Researcher: The target is thioredoxin from Tritrichomonas foetus: MNLDNFIDFNENKEKITEKIKSTNGLVVVDFMSPTCSDCRRLAAGLPSVVKAHPDVLFLAVDVSKVETARDDWDIQHIPDVRFYKGSAEHIATIVEGLANQVEEKIRELK

The starting binder is a nanobody: QVQLQESGGGLVQAGGSLRLSCAASGSGVSSYALGWYRQAPGKEREFVAGITYRGYTKYADSVKGRFTISRDNDTVYLQMNSLKPEDTAVYYCAADLAIYTPRAEFVKYWGQGTQVTVSS

Predicted complex (target, then binder):
């Protein structure tokens, strides 16, 4: 699906932070791995959430491709979904959540 | 709706220990992370610790190594050791989908709070 508000963004912390700070509105960052079963369960439900919230930017960051991510972001469990709004400081973290929980948090934070 | 009831606050001398408890009730509590925040007079309410139903934990840097959060189903505990006067605050139990929500305005459910006072 060609959705402009969803990006596979396998970049370092500096680039991810720059993208967050330059985005007007809510940014949802999913730190994940394709070999993680909880991550695949979240990913299966995310397309409908992305489509329903075109004003929210979704970034997917594969921690198996971004070798420094676990240390840079202090990630202990995946999927680790972080919510940002206009700042490098995240305003929420959901660990091992489902897509409906992510969507509920989006509604609370808008 | 989730309801939260704290207990275990009190007065303790510096270096002492105290254990807080919070009973969560209501529908869907197992979907929520439970945690503790604190608010000292004249300061903002700040994150202390959180725990998911699966047992994953997160701590504020200022309490790491001294405080231990634990969970038994819908009851969450905060064991506070090596207490310092700067730990003096009202401690609030919290429930939220997120294990970590540093801005208190985005936390979904709060308890009534329990006072912890650490004397020097």
């Amino acid at each position: 699906m060609n959705l402009d508000n969803f990006i596979d963004f396998n970049e370092n912390k500096e680039k991810i932070t720059e993208k967050i700070k330059s985005t007007n509105g809510l940014v949802v960052v999913d730190f994940m791995s394709p070999t993680c079963s909880d991550c695949r369960r979240l990913a299966a439900g995310l397309p409908s959430v992305v489509k329903a919230h075109p004003d929210v930017l979704f970034l997917a960051v594969d921690v198996s491709k971004v070798e420094t991510a676990r240390d840079d972001w202090d990630i202990q469990h995946i999927p680790d979904v972080r919510f940002y709004k206009g700042s490098a400081e995240h305003i929420a973290t959901i660990v091992e959540g489902l897509a409906n929980q992510v969507e509920e948090k989006i509604r609370e934070l808008k | 709706q989730v309801q939260l009831q704290e207990s275990g606050g009190g007065l303790v001398q510096a270096g002492g220990s105290l254990r807080l408890s919070c009973a969560a009730s209501g529908s869907g509590v197992s979907s929520y992370a439970l945690g503790w925040y604190r608010q000292a007079p004249g300061k903002e309410r700040e994150f202390v610790a959180g725990i998911t139903y699966r047992g994953y934990t997160k701590y504020a840097d200022s309490v790491k190594g001294r405080f231990t959060i634990s969970r038994d189903n819908d009851t969450v505990y905060l064991q506070m050791n090596s207490l310092k006067p700067e730990d003096t605050a009202v401690y609030y139990c919290a429930a939220d989908l997120a294990i970590y929500t540093p801005r208190a305005e985005f936390v979904k459910y709060w308890g009534q709070g329990t006072q912890v006072t650490v004397s020097s």

Where do they meet?

Modeller: The site spans target strand residues I91 to V95, a helical face bearing Q101, E104, K105, E108 and L109, and a patch around D38, H77 and E96. The binder's CDR3 loop pairs with the strand and lies against the helix, while CDR2 reaches the patch. Numbering is sequential along each chain, with no antibody scheme. All structures and binding effects here are inferred by computation, not observed.

Researcher: What does the swap D96K in the binder's CDR3 do?

Modeller: The candidate is predicted to bind far worse than the start, our baseline. Binder D96 forms a salt bridge with target K105, though it also lies near the like charge of target E108. With lysine there is no reliable pose. Placing a positive charge beside target K105 probably costs more than relieving the repulsion gains.

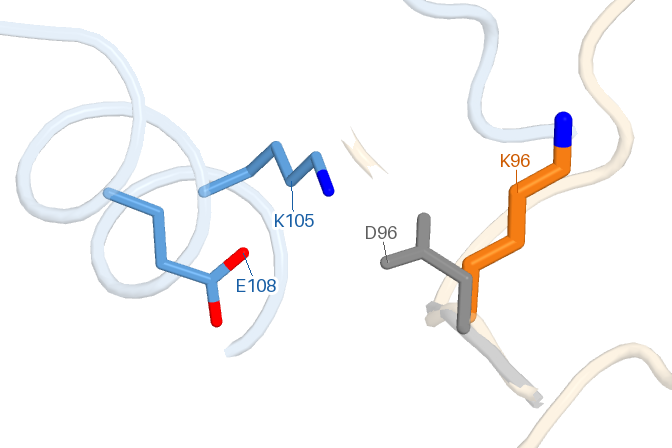
D96K is overlaid on the baseline pose near target K105 and E108, with the old side chain gray, the new one orange and target residues blue. These views use one predicted model apiece and draw its polar contacts as dashes; some don't hold up in repeat predictions, and the text doesn't count them.

Researcher: And R54Y and Y56F in CDR2, with L97W in CDR3?

Modeller: That is a far poorer predicted binder. In the baseline, R54 makes salt bridges with target D38 and E96, Y56 hydrogen-bonds to target E96, and L97 rests against target Q101 and E104. The swaps remove a charge and a hydroxyl and add bulk by the helix. Any could matter, and the candidate's placement is too uncertain to say which.

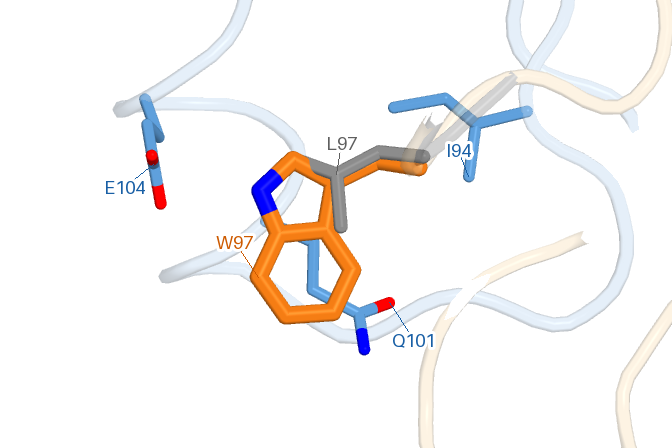
L97W is shown with target I94, Q101 and E104.

Researcher: What about Y32T in CDR1 with F106V in CDR3?

Modeller: By the score it is far inferior. Binder Y32 only grazes target E104, but F106 lies against target I91 and L109, and its backbone hydrogen-bonds to target K105. No dependable pose emerges after the swaps. Valine may be too short to cover that hydrophobic patch, although its effect is not isolated.

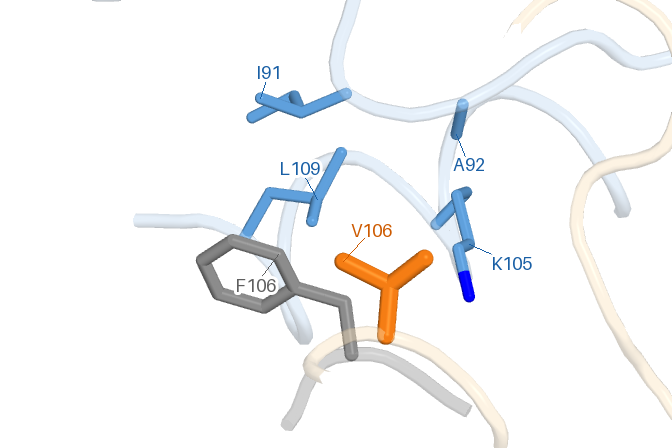
F106V is overlaid on the baseline pose beside target I91, A92, K105 and L109.

Researcher: How does K108L in CDR3 fare?

Modeller: It is predicted to bind far worse. Binder K108 pairs with both E104 and E108 on the target helix. Leucine offers those carboxylates neither charge nor hydrogen bonds, which plausibly explains why the binder no longer has a well-defined position.

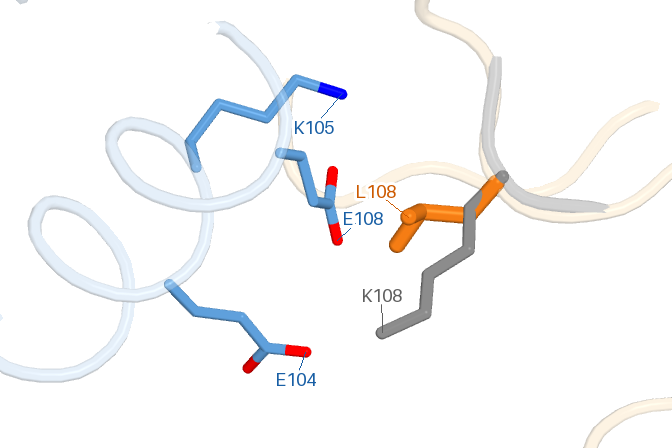
K108L is overlaid on the baseline pose beside target E104, K105 and E108.

Researcher: And R54H alone?

Modeller: This candidate is a poorer predicted binder. Arginine's long, positive side chain engages target D38 and E96, despite the nearby positive charge of target R41. Histidine is shorter and mostly neutral, so it probably cannot maintain those bridges, though the pose is too doubtful to show its contacts.

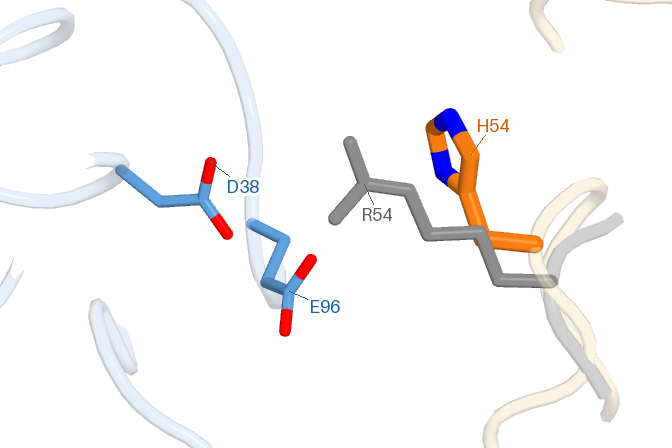
R54H is shown with target D38 and E96.

Researcher: What happens with Y56Q, D96E and Y100L together?

Modeller: The result is far inferior by the score. Binder Y56 leans on target H77 and E96, D96 pairs with target K105, and Y100 in CDR3 lies against target H90 and T93. Losing two aromatic rings or lengthening the acid could spoil the fit, but there is no trustworthy pose to separate these possibilities.

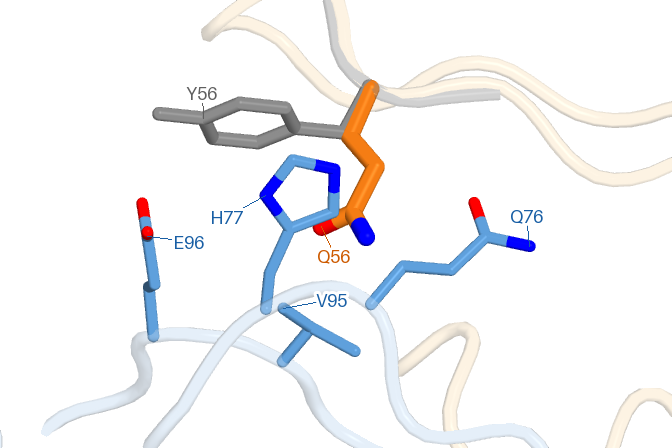
Y56Q is overlaid on the baseline pose near target Q76, H77, V95 and E96.

Researcher: And A98L, Y100W and P102V, all in CDR3?

Modeller: They make a far poorer predicted binder. This stretch follows the target strand, with A98 against target A92 and T93, P102 against target I91, and the backbones of I99 and Y100 hydrogen-bonded to that of target T93. The candidate cannot be placed reliably. Larger side chains may crowd the pairing, or losing proline may reshape the loop.

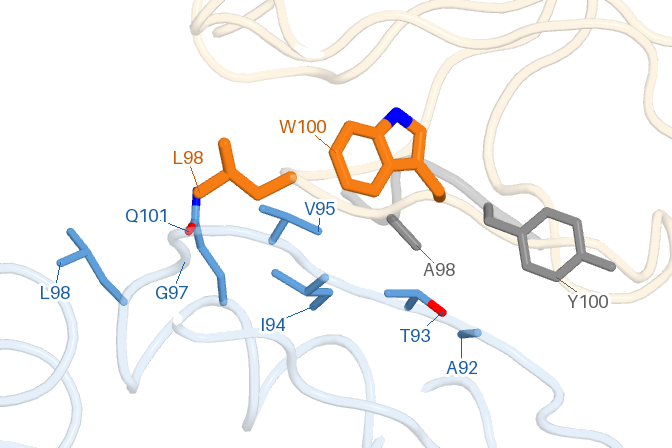
A98L and Y100W are overlaid on the baseline pose near target A92, T93, I94, V95 and Q101.

Researcher: What about R54E with L97I?

Modeller: It is predicted to bind worse. Binder E54 has no stable contact where arginine had salt bridges, as might be expected of an acid facing acids. Binder I97 still touches target Q101 and E104 and adds target I94. The charge reversal is the likelier cause, given the result for R54H.

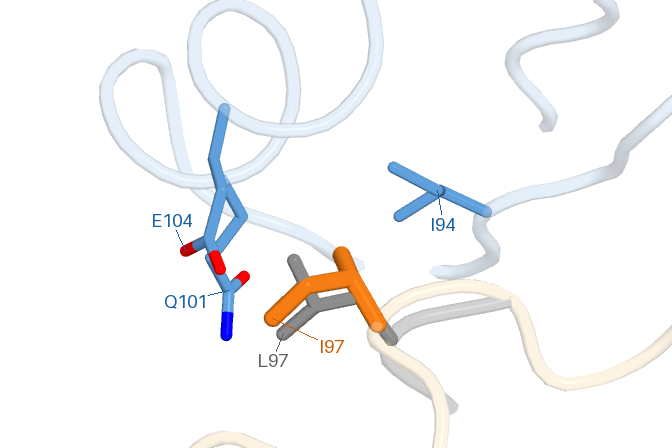
L97I is shown with target I94, Q101 and E104.

Researcher: And L97S by itself?

Modeller: This is a better predicted binder and becomes the baseline. Serine keeps leucine's contact with target Q101 and hydrogen-bonds to target E104, which leucine could only rest against. Binder Y32 gains a hydrogen bond to the same glutamate. A small hydroxyl side chain seems to suit this polar part of the helix.

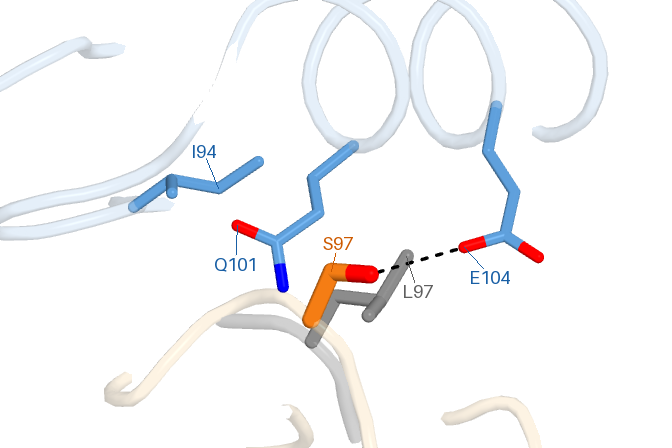
L97S is shown with target I94, Q101 and E104.

Researcher: From there, what do D96E, Y100S and K108P do?

Modeller: The candidate is predicted to bind far worse. The swaps lengthen the partner of target K105, remove the ring beside target H90, and take away the charge facing target E104 and E108. Proline also restricts the backbone. The new contacts are uncertain, but K108L suggests that losing the lysine could be enough.

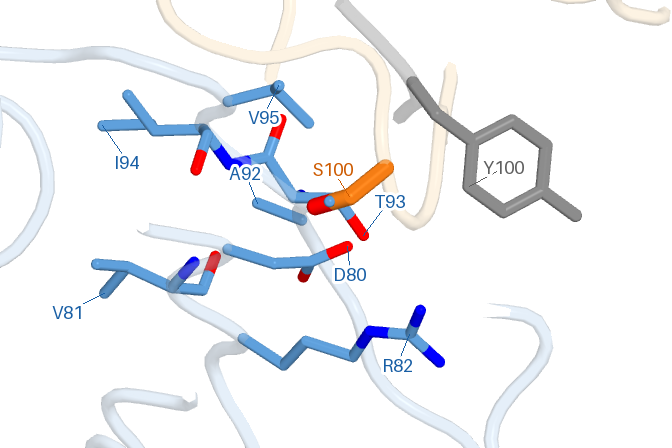
Y100S is overlaid on the baseline pose near target D80, R82 and A92 to V95.

Researcher: How about F106S?

Modeller: On this baseline it is far inferior by the score. Serine retains the backbone hydrogen bond to target K105 but gives up phenylalanine's packing against target I91 and L109. Binder Y32 also loses its bond to target E104, and K108 its packing against target E108. Uncovering the hydrophobic patch is the likely cost.

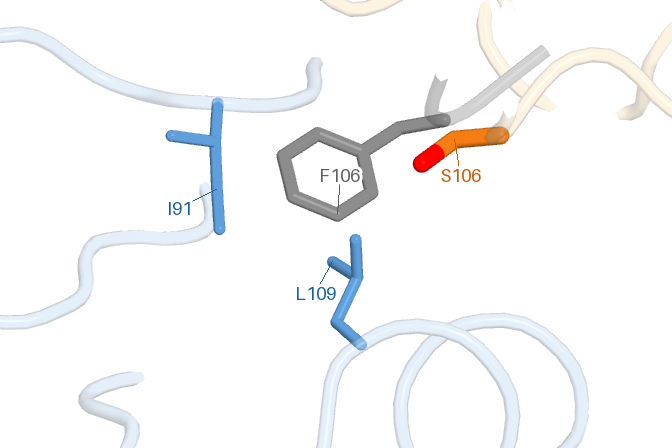
F106S is shown with target I91 and L109.

Researcher: And R54H combined with A98Q?

Modeller: That pair gives a far poorer predicted binder. It again removes the arginine bridging target D38 and E96, and puts a longer polar side chain where alanine sits against target T93. Space there may be tight, but without a credible pose that remains a guess.

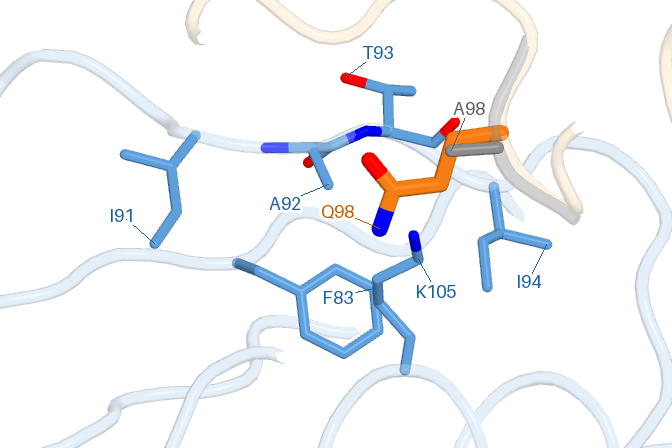
A98Q is overlaid on the baseline pose near target F83, I91 to I94 and K105.

Researcher: What about S97N and K108N?

Modeller: It is predicted to bind far worse. Binder N97 hydrogen-bonds to target Q101 and E104, while N108 has a hydrogen bond to target E108 in place of lysine's salt bridges. Binder P102 gains packing against target I91, but Y32 loses its bond to target E104 and I99 its contact with target V95. Neutral hydrogen bonds apparently do not replace the charge pairs, though neither swap is isolated.

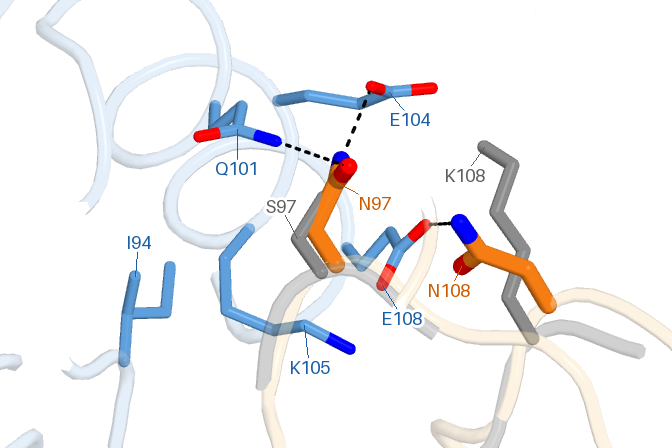
S97N and K108N are shown with target Q101, E104, K105 and E108.

Researcher: And P102S with R103Y in CDR3?

Modeller: The candidate is superior by the score, so both swaps join the baseline. The old residues only brush target I91. Now S102 makes a backbone-to-backbone hydrogen bond with it, both new residues pack against it, and binder Y100 reaches target A92. Serine has the backbone NH that proline lacks, which may extend the strand pairing, while tyrosine supplies a broad ring. Together they seem to outweigh losing the bonds from Y32 and S97 to target E104 and the contact of I99 with target V95.

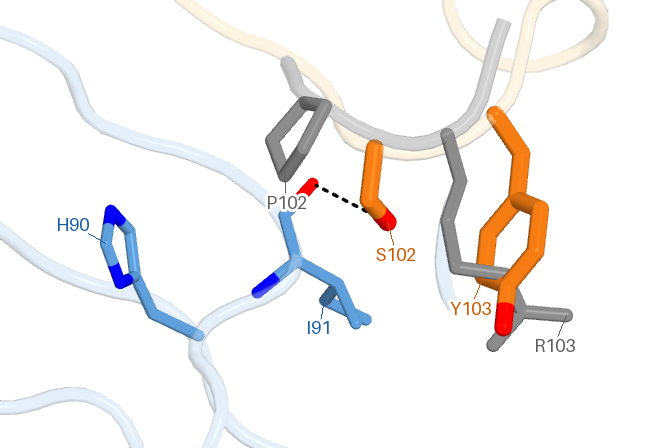
P102S and R103Y are shown with target H90 and I91.

Researcher: What do Y100W, F106L and K108E give?

Modeller: A far poorer predicted binder. In the baseline, Y100 fits against target H90, I91 and A92, F106 touches target L109, and K108 pairs with target E104. The new arrangement is unresolved. Glutamate at binder position 108 would probably be repelled by the target's acids, and the other swaps may contribute.

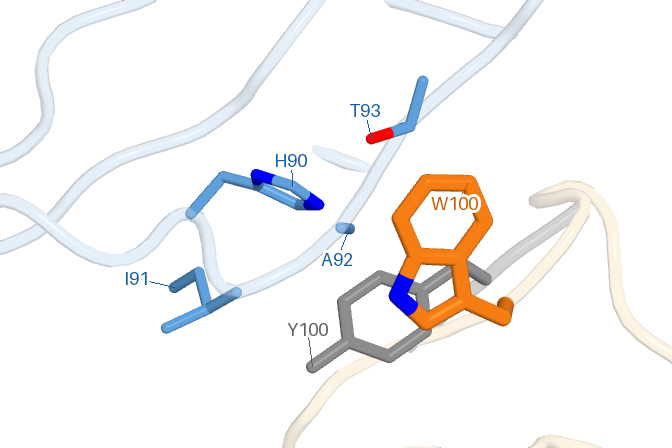
Y100W is shown with target H90, I91, A92 and T93.

Researcher: And F106S on the present baseline?

Modeller: Here it is predicted to bind better, and it is carried forward. Serine gives up the contact with target L109 but keeps the backbone bond to target K105 and adds another hydrogen bond to it. Binder Y103 now covers target L109, and T101 bonds to the backbone of target I91 and touches target A92, although S102 loses its packing against target I91. The likely difference from the earlier F106S is that Y103 can take over the hydrophobic patch, freeing position 106 for a polar role.

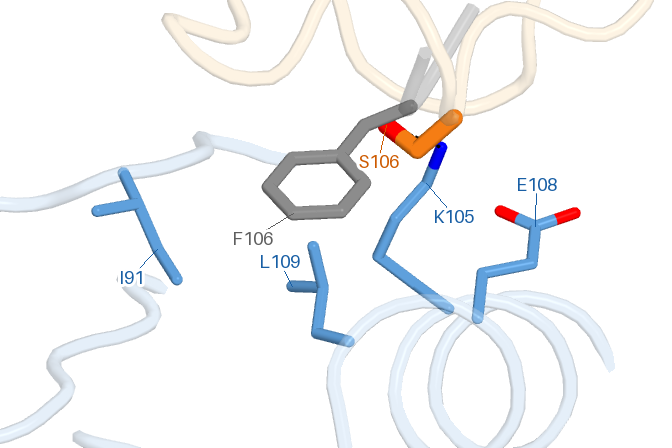
F106S is shown with target I91, K105, E108 and L109.

Researcher: How about S31Y, Y53R and V107I, one in each CDR?

Modeller: This is a better predicted binder, and all three enter the baseline. Binder Y31 keeps serine's backbone hydrogen bond to target Q101, packs against that residue and hydrogen-bonds to target N100. Binder Y56 also gains contact with target Q76. Positions 53 and 107 have no lasting target contact before or after, so tyrosine's longer reach is the visible explanation, but the credit cannot be assigned to it alone.

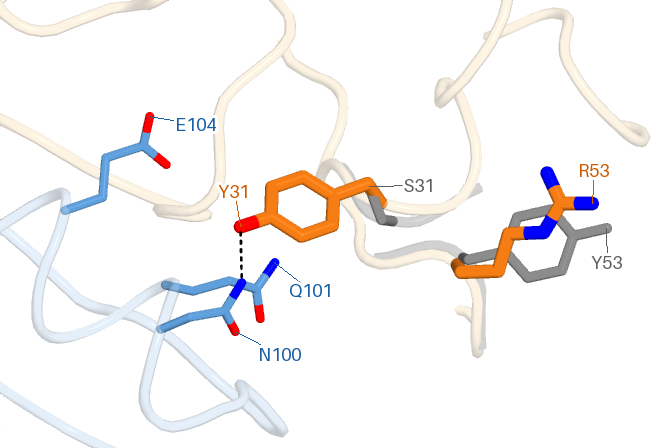
S31Y and Y53R are shown with target N100, Q101 and E104.

Researcher: And T52V in CDR2?

Modeller: It is about level by the score, and the baseline keeps threonine. Binder T52 only skims target V95 and E96, and the similarly sized valine skims just the former, so little seems to be at stake.

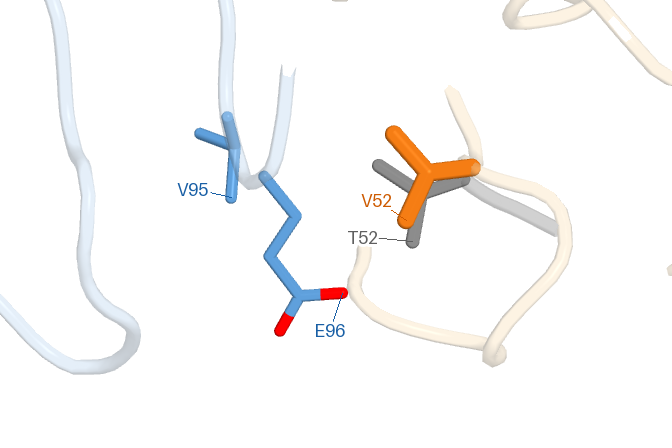
T52V is shown with target V95 and E96.

Researcher: Which design is best overall?

Modeller: The one carrying S31Y, Y53R, L97S, P102S, R103Y, F106S and V107I. It is predicted to bind far better than the start, with a confidently modelled interface.

Its sequence is: QVQLQESGGGLVQAGGSLRLSCAASGSGVSYYALGWYRQAPGKEREFVAGITRRGYTKYADSVKGRFTISRDNDTVYLQMNSLKPEDTAVYYCAADSAIYTSYAESIKYWGQGTQVTVSS

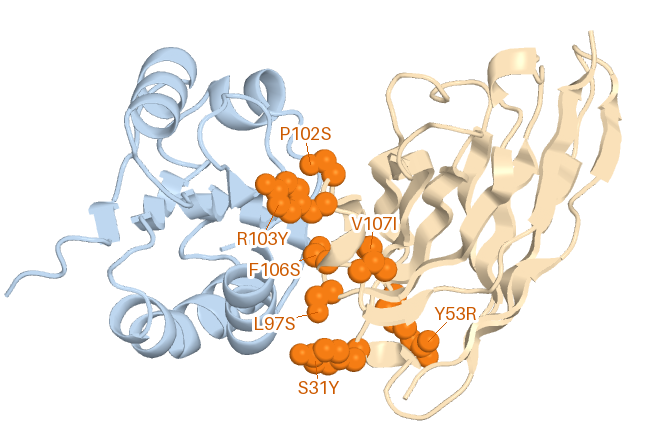
The whole final complex shows the target in pale blue and the binder in pale orange, with side chains that differ from the start as orange spheres.

Researcher: What does this target want from a binder?

Modeller: The predictions favor a CDR3 that pairs with the target strand, through the backbones of I99 and Y100 at target T93 and through T101 and S102 at target I91. Around it they favor matched charges: binder R54 for target D38 and E96, binder D96 for target K105, and binder K108 for target E104.

They also favor an aromatic ring over target I91 and L109, from binder position 106 or 103, with serine at 106 helping only once S102 and Y103 are present. Near target N100 and Q101, the preferred design has a small serine at 97 and a tyrosine at 31.

The predictions argue against removing or reversing those charges and against leaving the hydrophobic patch bare. Keeping binder Y56, A98 and Y100 also looks prudent, though the evidence there comes only from combined swaps.